# Mutations in a nanobody designed against ribosome-binding factor A

The target was ribosome-binding factor A from Flavobacteriia.

Target sequence: MDSNRQQKVGKLFQEELAEAFRKWASELFPGNLVSVTEVKVTPDLSIAKVFISIFPNDKKDEILQEINTQAPYFRGILSKGAAKNMRLTPELIFRLDPTLDEMDKIDRALSGKGNNPIL

Starting nanobody (binder), numbered sequentially along the chain: QVQLVESGGGLVQPGGSLRLSCAASRSSSSIEAMGWYRQAPGKERESVASHLENGNTNYADSVKGRFTISRDNAKNTVYLQMNSLKPEDTAVYYCTTVTSSNGKISWGQGTQVTVSS

Folding the sequences together gives this model.
Amino acid sequence: MDSNRQQKVGKLFQEELAEAFRKWASELFPGNLVSVTEVKVTPDLSIAKVFISIFPNDKKDEILQEINTQAPYFRGILSKGAAKNMRLTPELIFRLDPTLDEMDKIDRALSGKGNNPIL
Amino acid sequence: QVQLVESGGGLVQPGGSLRLSCAASRSSSSIEAMGWYRQAPGKERESVASHLENGNTNYADSVKGRFTISRDNAKNTVYLQMNSLKPEDTAVYYCTTVTSSNGKISWGQGTQVTVSS
């Protein structure tokens, strides 16, 4: 579904934003690692969906809220870097990567502690 | 892909101590964080302690002052020293890692810690 251009832009954004989040989180949330697991861009490159992993996840909602408050800052980093030659820097949408919660549900199902396993 | 081997669990009386260890296999990606989660029967998995590559640590409020996380970078091994253990610390303890390549969390198989008189 994604074109080569969409995939290449997504990888460049992921790499640049991952470094930005690492530096940003080390100052504001020094006990948490904030990572970018994937960036998916729309075909017209107008929107970039940024998937965030937070470890440990004990402050995930607080950190996500602060990331959303700082969206112009992260968009500014892209506009000066990976997106500087694009007509418009994409609008950023931040989402939590569900992997931690999904693994817990899978573990419960496999151990027989949940209801009917979904496998 | 990082493989994790935990050890050090067991049965201990209230007020006792245990030391958990977890060795991570080497991988092509650097390990950005290591830590411990735990899961008591019927409860969701919760963070206990974490150690970031830069040396920063984090502890759940319920264990702060009693548990100490440490890391031996040469061995890619993380330790959890658990002092003044309480019955509510009874859980399966899981070692975790996060690698720089994709930010995904890797889980160990878990080691049982039981605190009872």

All structures and effects described here were predicted by computation at the binding interface, not measured.

## Mutant 1

The Gly35His + Leu52Pro mutant's predicted affinity decreased sharply relative to the starting design. In the binder, Gly35 (CDR1) had grazed target Phe55, and Leu52 (CDR2) had rested against target Gly31 and Asn32. No reliable complex was obtained. Histidine may have crowded Phe55, or proline may have distorted CDR2.

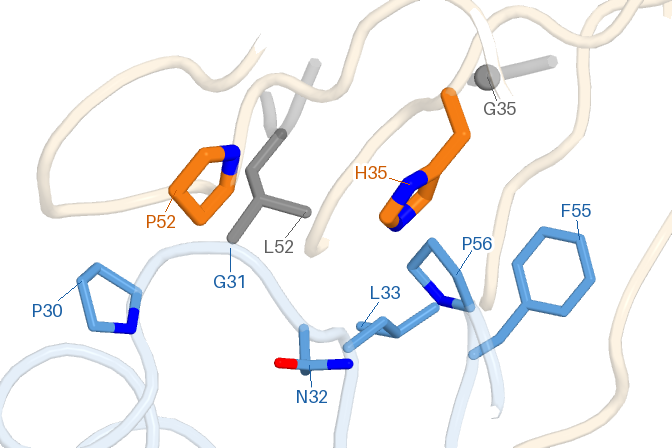
Leu52Pro and Gly35His near target Gly31, Asn32 and Phe55, with old side chains in gray, new ones in orange and target residues in blue. In every panel, a dashed line is a polar contact in that particular model; the description keeps to bonds found in a majority of the models.

## Mutant 2

Gly35Leu + Ser50Pro + Asn102Lys showed greatly reduced binding in the prediction. Binder Ser50 (CDR2) had lain against target Phe55 and Pro56, close to where Gly35 met Phe55, while Asn102 (CDR3) had only brushed target Thr37. The mutant could not be placed with confidence, possibly because the small residues beside Phe55 were replaced.

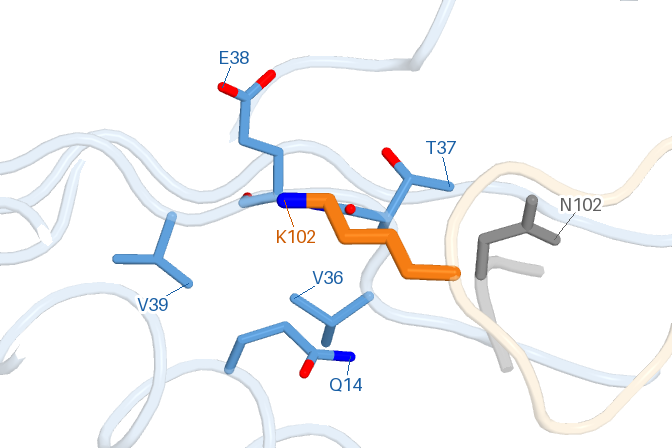
Asn102Lys near target Val36, Thr37 and Glu38, with the mutant overlaid on the earlier design's pose.

## Mutant 3

With Glu32Leu + Gly103Lys + Ile105Ala, the binder was predicted to bind about as before, and the starting design was retained. In CDR1, Leu32 exchanged a salt bridge to target Arg22 for nonpolar contact with target Leu33. In CDR3, Lys103 lay against target Ser35, whereas glycine had made a backbone hydrogen bond to target Ser53. Ala105 lost isoleucine's contacts with target Phe55 and Leu100. The old interactions were apparently dispensable or offset by the new ones.

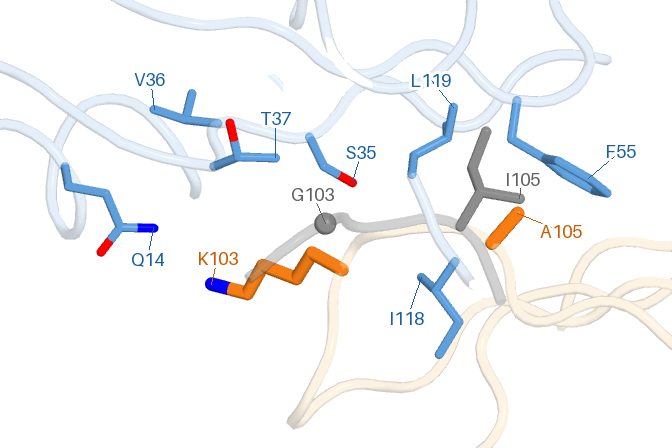
Gly103Lys and Ile105Ala near target Ser35, Thr37 and Phe55.

## Mutant 4

Glu32Met + Leu52Tyr loosened the binder's modelled hold on the target. Binder Glu32 had paired with target Arg22, and Leu52 had covered target Gly31 and Asn32; the mutant's pose was uncertain. Since mutant 3 tolerated losing that salt bridge, the bulky tyrosine was the likelier cause.

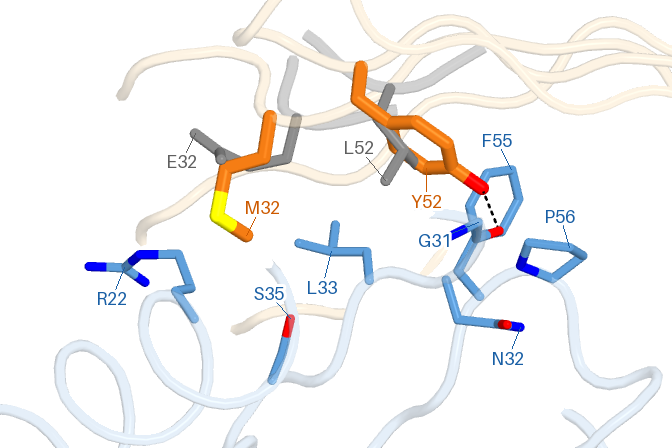
Leu52Tyr and Glu32Met near target Arg22, Gly31, Asn32 and Leu33.

## Mutant 5

Asn58Phe + Asn102Asp + Ile105Leu was likely a setback for predicted binding. Binder Asn58 (CDR2) had touched target Gly31 and hydrogen-bonded to target Asp58, a bond that a phenylalanine side chain cannot form. The other mutations altered the light contact with target Thr37 and the packing against target Phe55 and Leu100. Without a dependable pose, the cause remained unresolved.

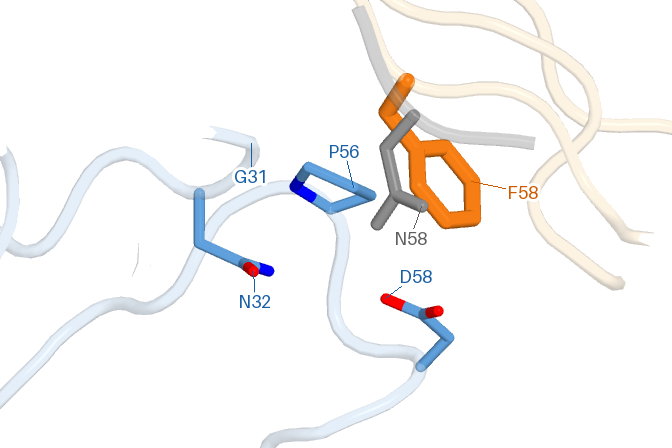
Asn58Phe near target Gly31, Asn32, Pro56 and Asp58.

## Mutant 6

For Ala33Phe + Lys104Asn, the predicted outcome was a large loss of affinity. Binder Ala33 (CDR1) had sat against target Phe55, while Lys104 (CDR3) had scarcely reached target Thr99. No convincing complex emerged, perhaps because the space occupied by alanine's methyl group could not accommodate an aromatic ring.

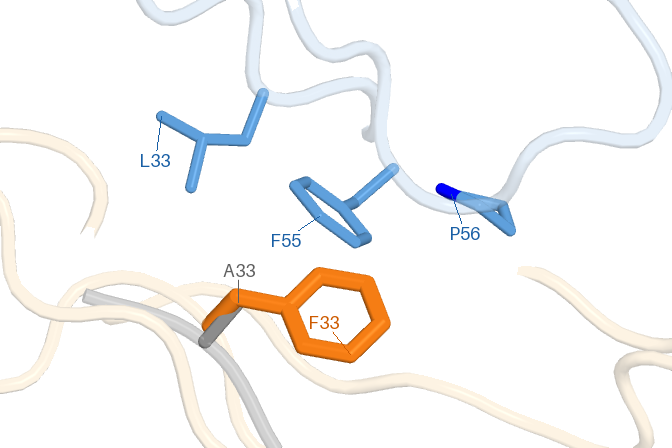
Ala33Phe near target Leu33, Phe55 and Pro56.

## Mutant 7

The computed affinity of Ala33Leu + Gly35Ala + Thr96Ile decreased. All three binder positions, including Thr96 in CDR3, had bordered target Phe55, and each mutation added bulk. The pose became unreliable, suggesting that room around this ring mattered more than added hydrophobicity.

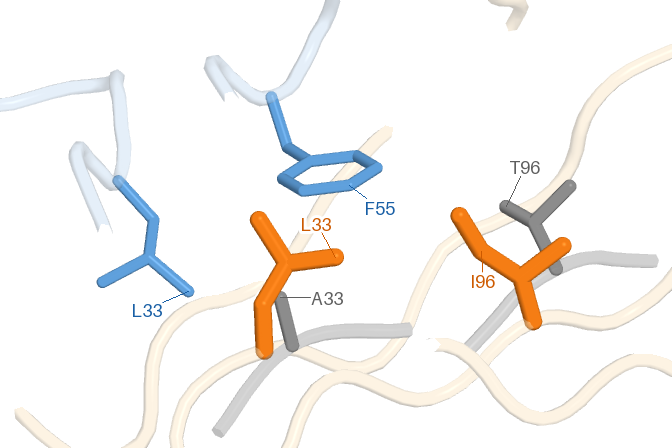
Ala33Leu and Thr96Ile near target Leu33 and Phe55.

## Mutant 8

Asn58Lys + Lys104Arg showed improved predicted binding and became the best design so far. Binder Lys58 kept the contact with target Gly31, replaced the hydrogen bond to target Asp58 with a salt bridge, and hydrogen-bonded to target Asn32, although it also approached the like-charged target Lys59. Binder Arg104 lay against target Thr37 and formed a salt bridge with target Asp97, where lysine had only skimmed Thr99. The pose shifted. Pairing long basic side chains with target carboxylates plausibly explained the gain, though neither mutation was tested alone.

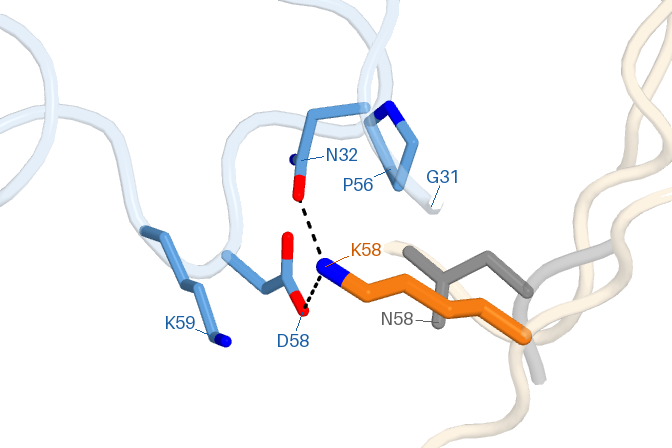
Asn58Lys near target Gly31, Asn32, Asp58 and Lys59.

## Mutant 9

Carrying Ser50Val + Gly103His + Arg104Gly, the binder was predicted to bind far less readily than mutant 8, the best design so far. No trustworthy pose was found. Glycine could not maintain binder Arg104's interactions with target Thr37 and Asp97, and branched valine may have crowded target Phe55 and Pro56. Histidine replaced the glycine bonded to target Ser53, although lysine had been tolerated there.

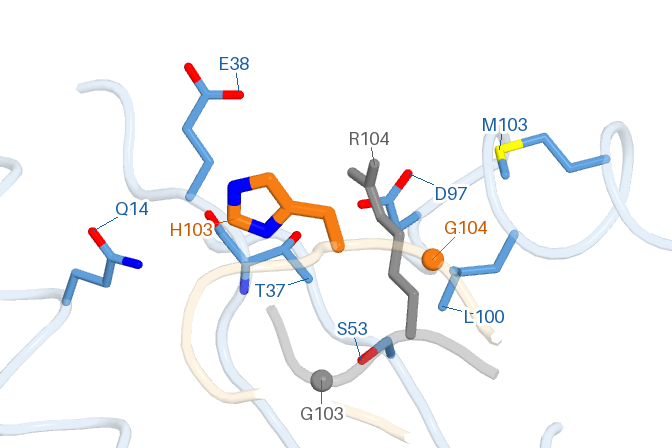
Arg104Gly and Gly103His near target Thr37, Glu38, Ser53 and Asp97.

## Mutant 10

Ala33Pro + Asn54Asp + Ile105Pro gave a looser predicted hold. Binder Pro33 still met target Phe55, Asp54 (CDR2) lost a marginal contact with target Pro30, and Pro105 touched target Leu100 instead of Phe55. In the shifted pose, binder Leu52 reached Phe55, and the backbones of binder Ser100 and Ser101 hydrogen-bonded to target Ser35 and Gln14, respectively. However, binder Val98 left target Leu33 and Arg104 left Thr37. The prolines may have forced a poorer loop arrangement.

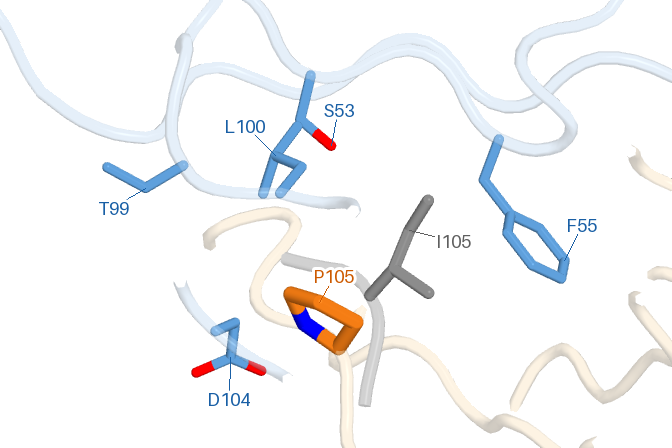
Ile105Pro near target Phe55, Thr99 and Leu100.

## Mutant 11

Ser50Phe + Leu52Phe + Arg104His was likely a major setback for modelled binding. It introduced aromatic rings where CDR2 had fitted against target Gly31, Asn32, Phe55 and Pro56. It also replaced the arginine paired with target Asp97 with a shorter, mostly neutral residue. The complex was poorly defined, and either crowding or lost charge could have been responsible.

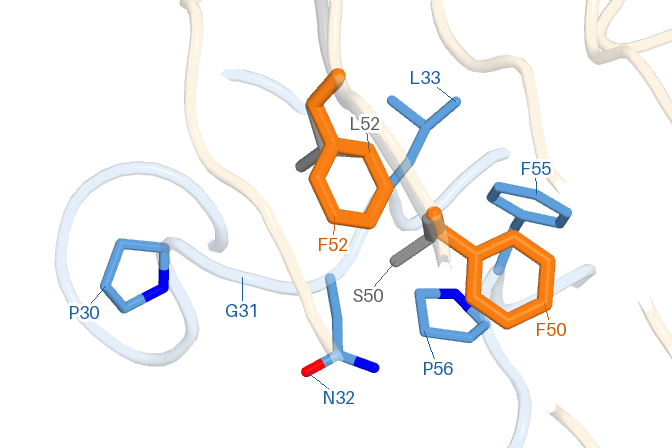
Leu52Phe and Ser50Phe near target Gly31, Asn32, Phe55 and Pro56, with the mutant superimposed on the earlier design's pose.

## Mutant 12

For Glu32Tyr + Leu52Ile + Ile105His, a loss of affinity was predicted. Binder Tyr32 hydrogen-bonded to target Arg22 and lay against both it and target Leu33, which glutamate had only grazed in mutant 8. Ile52 added Leu33 to its contacts with target Gly31 and Asn32, and His105 touched target Leu100 as well as Phe55. However, the pose shifted and binder framework residue Tyr37 separated from Phe55, which may have outweighed these additions.

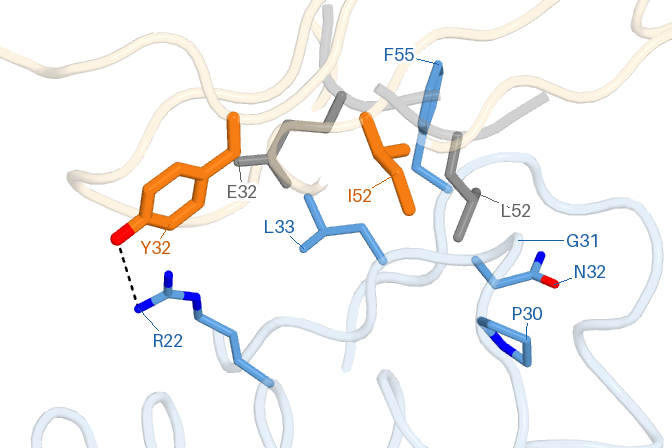
Leu52Ile and Glu32Tyr near target Arg22, Gly31, Asn32 and Leu33.

## Mutant 13

The predicted affinity of Ser30Arg + Asn102Ser increased, making this the best design so far. Binder Ser30 (CDR1) had made no stable contact, and arginine brought a positive charge near target Arg22, which would ordinarily be unfavorable. Binder Ser102 brushed target Thr37, whereas asparagine had brushed both Val36 and Thr37. These contacts did not explain the gain.

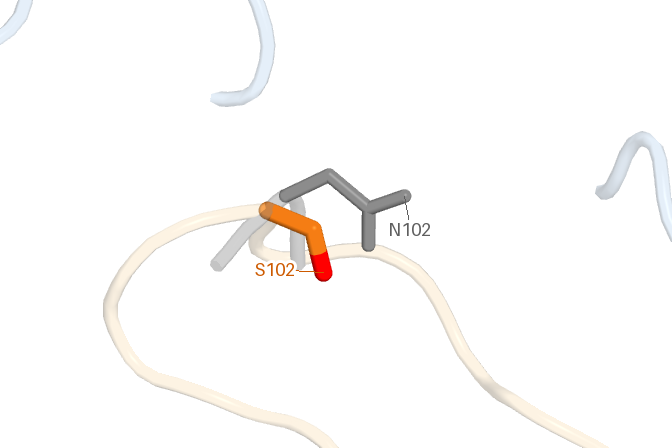
Asn102Ser, with no target residue close enough to be drawn.

## Mutant 14

Leu52Ala + Val98Trp showed much weaker predicted binding than mutant 13. Binder Ala52 lost leucine's contacts with target Gly31 and Asn32. Trp98 (CDR3) retained valine's partners, target Leu33 and Phe55, extended to Val34 and Ser35, and hydrogen-bonded to Ser53. The pose moved, bringing binder Ser100 to target Ser35 and binder Trp107 to target Leu100, while binder Arg30 and Glu32 withdrew from target Arg22. Tryptophan's wider footprint apparently did not compensate for the lost CDR2 packing, or itself displaced the binder.

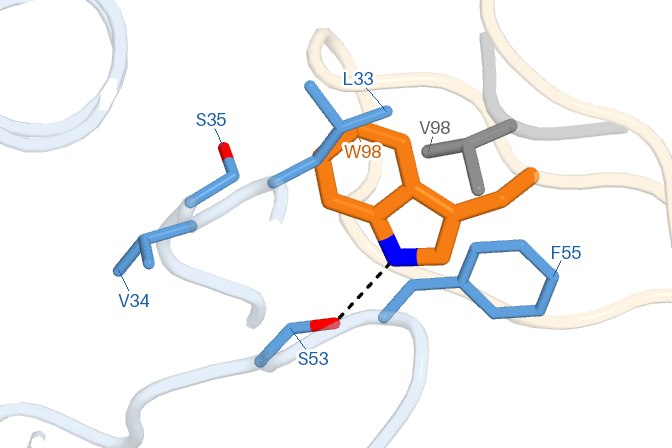
Val98Trp near target Leu33, Val34, Ser35, Ser53 and Phe55.

## Mutant 15

With Glu32Asp + Ser50Asp + Ser106Asn, the binder was expected to bind much less readily. The shorter Asp32 kept touching target Leu33 but lost the salt bridge to Arg22 present in mutant 13. Asp50 remained against target Phe55 and Pro56, and CDR3 position 106 made no lasting contact before or after. Binder Tyr37 lost a hydrogen bond and its packing with target Asn57. Placing a carboxylate against nonpolar rings was a plausible source of the penalty.

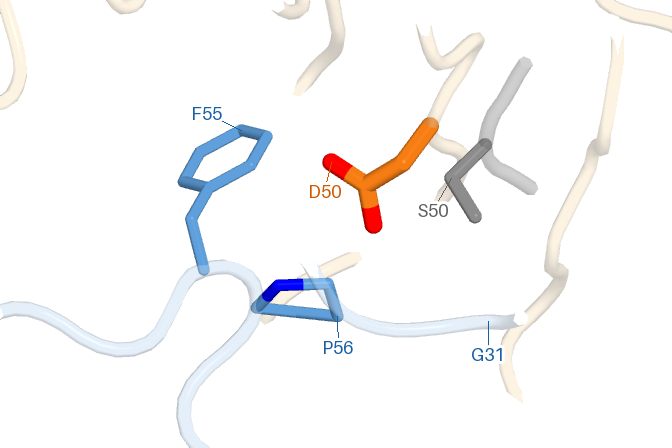
Ser50Asp near target Gly31, Phe55 and Pro56.

## Mutant 16

Glu32Lys + Val98Ile loosened the computed hold on the target. Binder Lys32 still touched target Leu33 but could not form a salt bridge with target Arg22, from which binder Arg30 also moved away. Ile98 retained valine's contacts with target Leu33 and Phe55. Additional positive charge near Arg22 or extra bulk at position 98 may have been unfavorable.

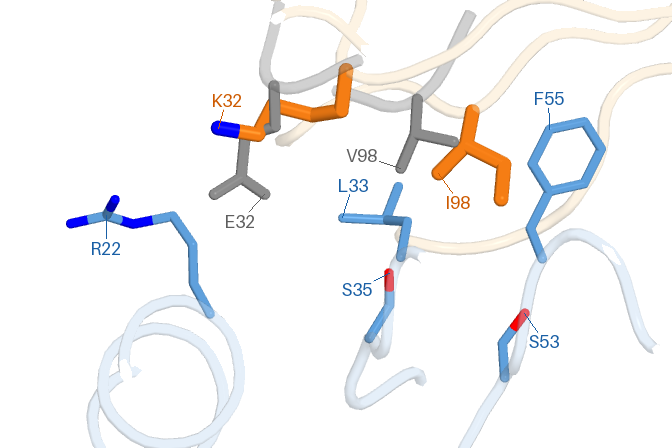
Val98Ile and Glu32Lys near target Arg22, Leu33 and Phe55.

## Mutant 17

Ser50Tyr + Ser106Arg was likely a severe setback for predicted affinity. Binder Ser106 had not engaged the target consistently, whereas Ser50 had nestled against target Phe55 and Pro56. No credible pose remained. As in the earlier mutants at position 50, a residue larger than serine probably fitted poorly.

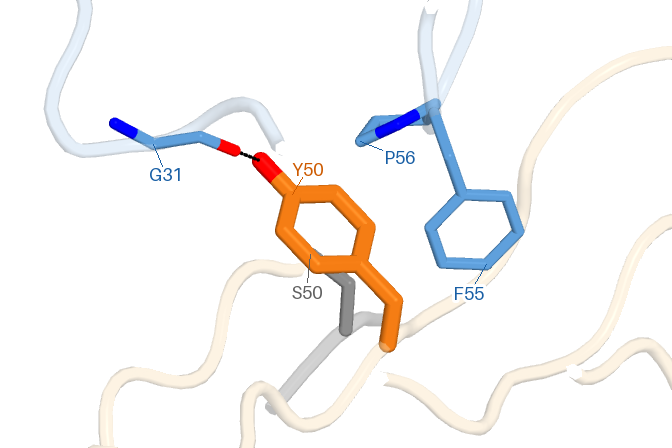
Ser50Tyr near target Gly31, Phe55 and Pro56.

## Mutant 18

For Leu52Ala + Ser102Gln, the prediction was a large drop in affinity. Binder Ser102 had made only glancing contact with target Thr37, while Leu52 had covered target Gly31 and Asn32. The mutant's placement was uncertain. Together with mutant 14, this suggested that alanine was too short to support that target loop.

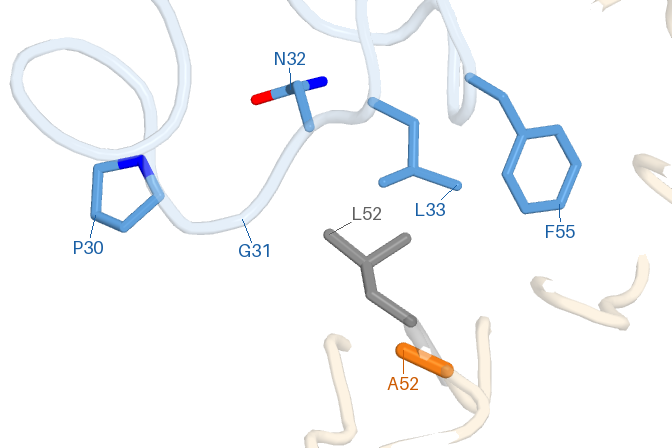
Leu52Ala near target Gly31, Asn32, Leu33 and Phe55.

## Mutant 19

The predicted affinity of Glu32Leu + Asn54Asp + Ile105Gln increased over mutant 13, and the mutations were kept. Binder Leu32 gave up the salt bridge to target Arg22 but stayed against target Leu33, a suitable nonpolar partner. Position 54 had no stable contact before or after, and Gln105 touched target Phe55 as isoleucine had. Elsewhere, binder Leu52 gained contact with Phe55, and binder Asn56 with target Gly31. Closer seating of CDR2 may have contributed, but no single mutation could be credited.

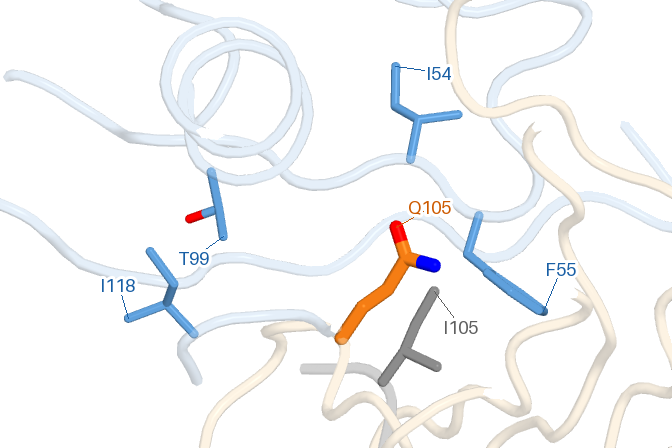
Ile105Gln near target Ile54, Phe55, Thr99 and Ile118.

## Final design

Mutant 19 was the best design overall, carrying Ser30Arg + Glu32Leu + Asn54Asp + Asn58Lys + Asn102Ser + Lys104Arg + Ile105Gln. Its predicted binding was far better than that of the starting design, and its interface was modelled with moderate confidence.

Final sequence: QVQLVESGGGLVQPGGSLRLSCAASRSSSRILAMGWYRQAPGKERESVASHLEDGNTKYADSVKGRFTISRDNAKNTVYLQMNSLKPEDTAVYYCTTVTSSSGRQSWGQGTQVTVSS

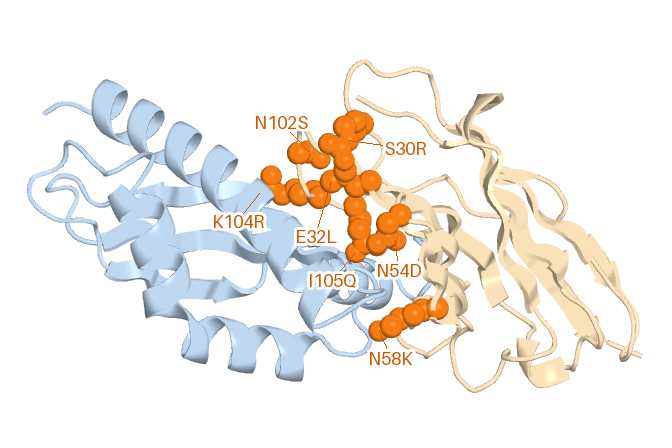
The final complex, with the target in pale blue, the binder in pale orange and side chains that differ from the start as orange spheres.

## What the predictions favored

The interface centered on target Phe55, surrounded by binder Ala33, Tyr37, Ser50, Leu52, Thr96, Val98 and Gln105. The predictions favored small residues at binder positions 33, 35 and 50, compact ones at 96 and 98, and leucine at 52, spanning target Gly31 to Leu33. Every mutant altering these positions fared worse, although each carried other mutations too. Binder Tyr37 also hydrogen-bonded to target Asn57, and the backbone of Gly103 to target Ser53.

Around this core, the predictions favored long basic side chains facing acidic ones: binder Lys58 with target Asp58, and binder Arg104 with target Asp97 and, in the final design, Glu38. Leucine at binder position 32 suited target Leu33 without needing a salt bridge to Arg22, and position 105 accepted polar glutamine. The roles of binder Arg30, Asp54 and Ser102 remained unexplained.

The predictions argued against crowding target Phe55, placing an acidic residue at binder position 50, shortening binder Leu52 or Arg104, and introducing proline at the interface.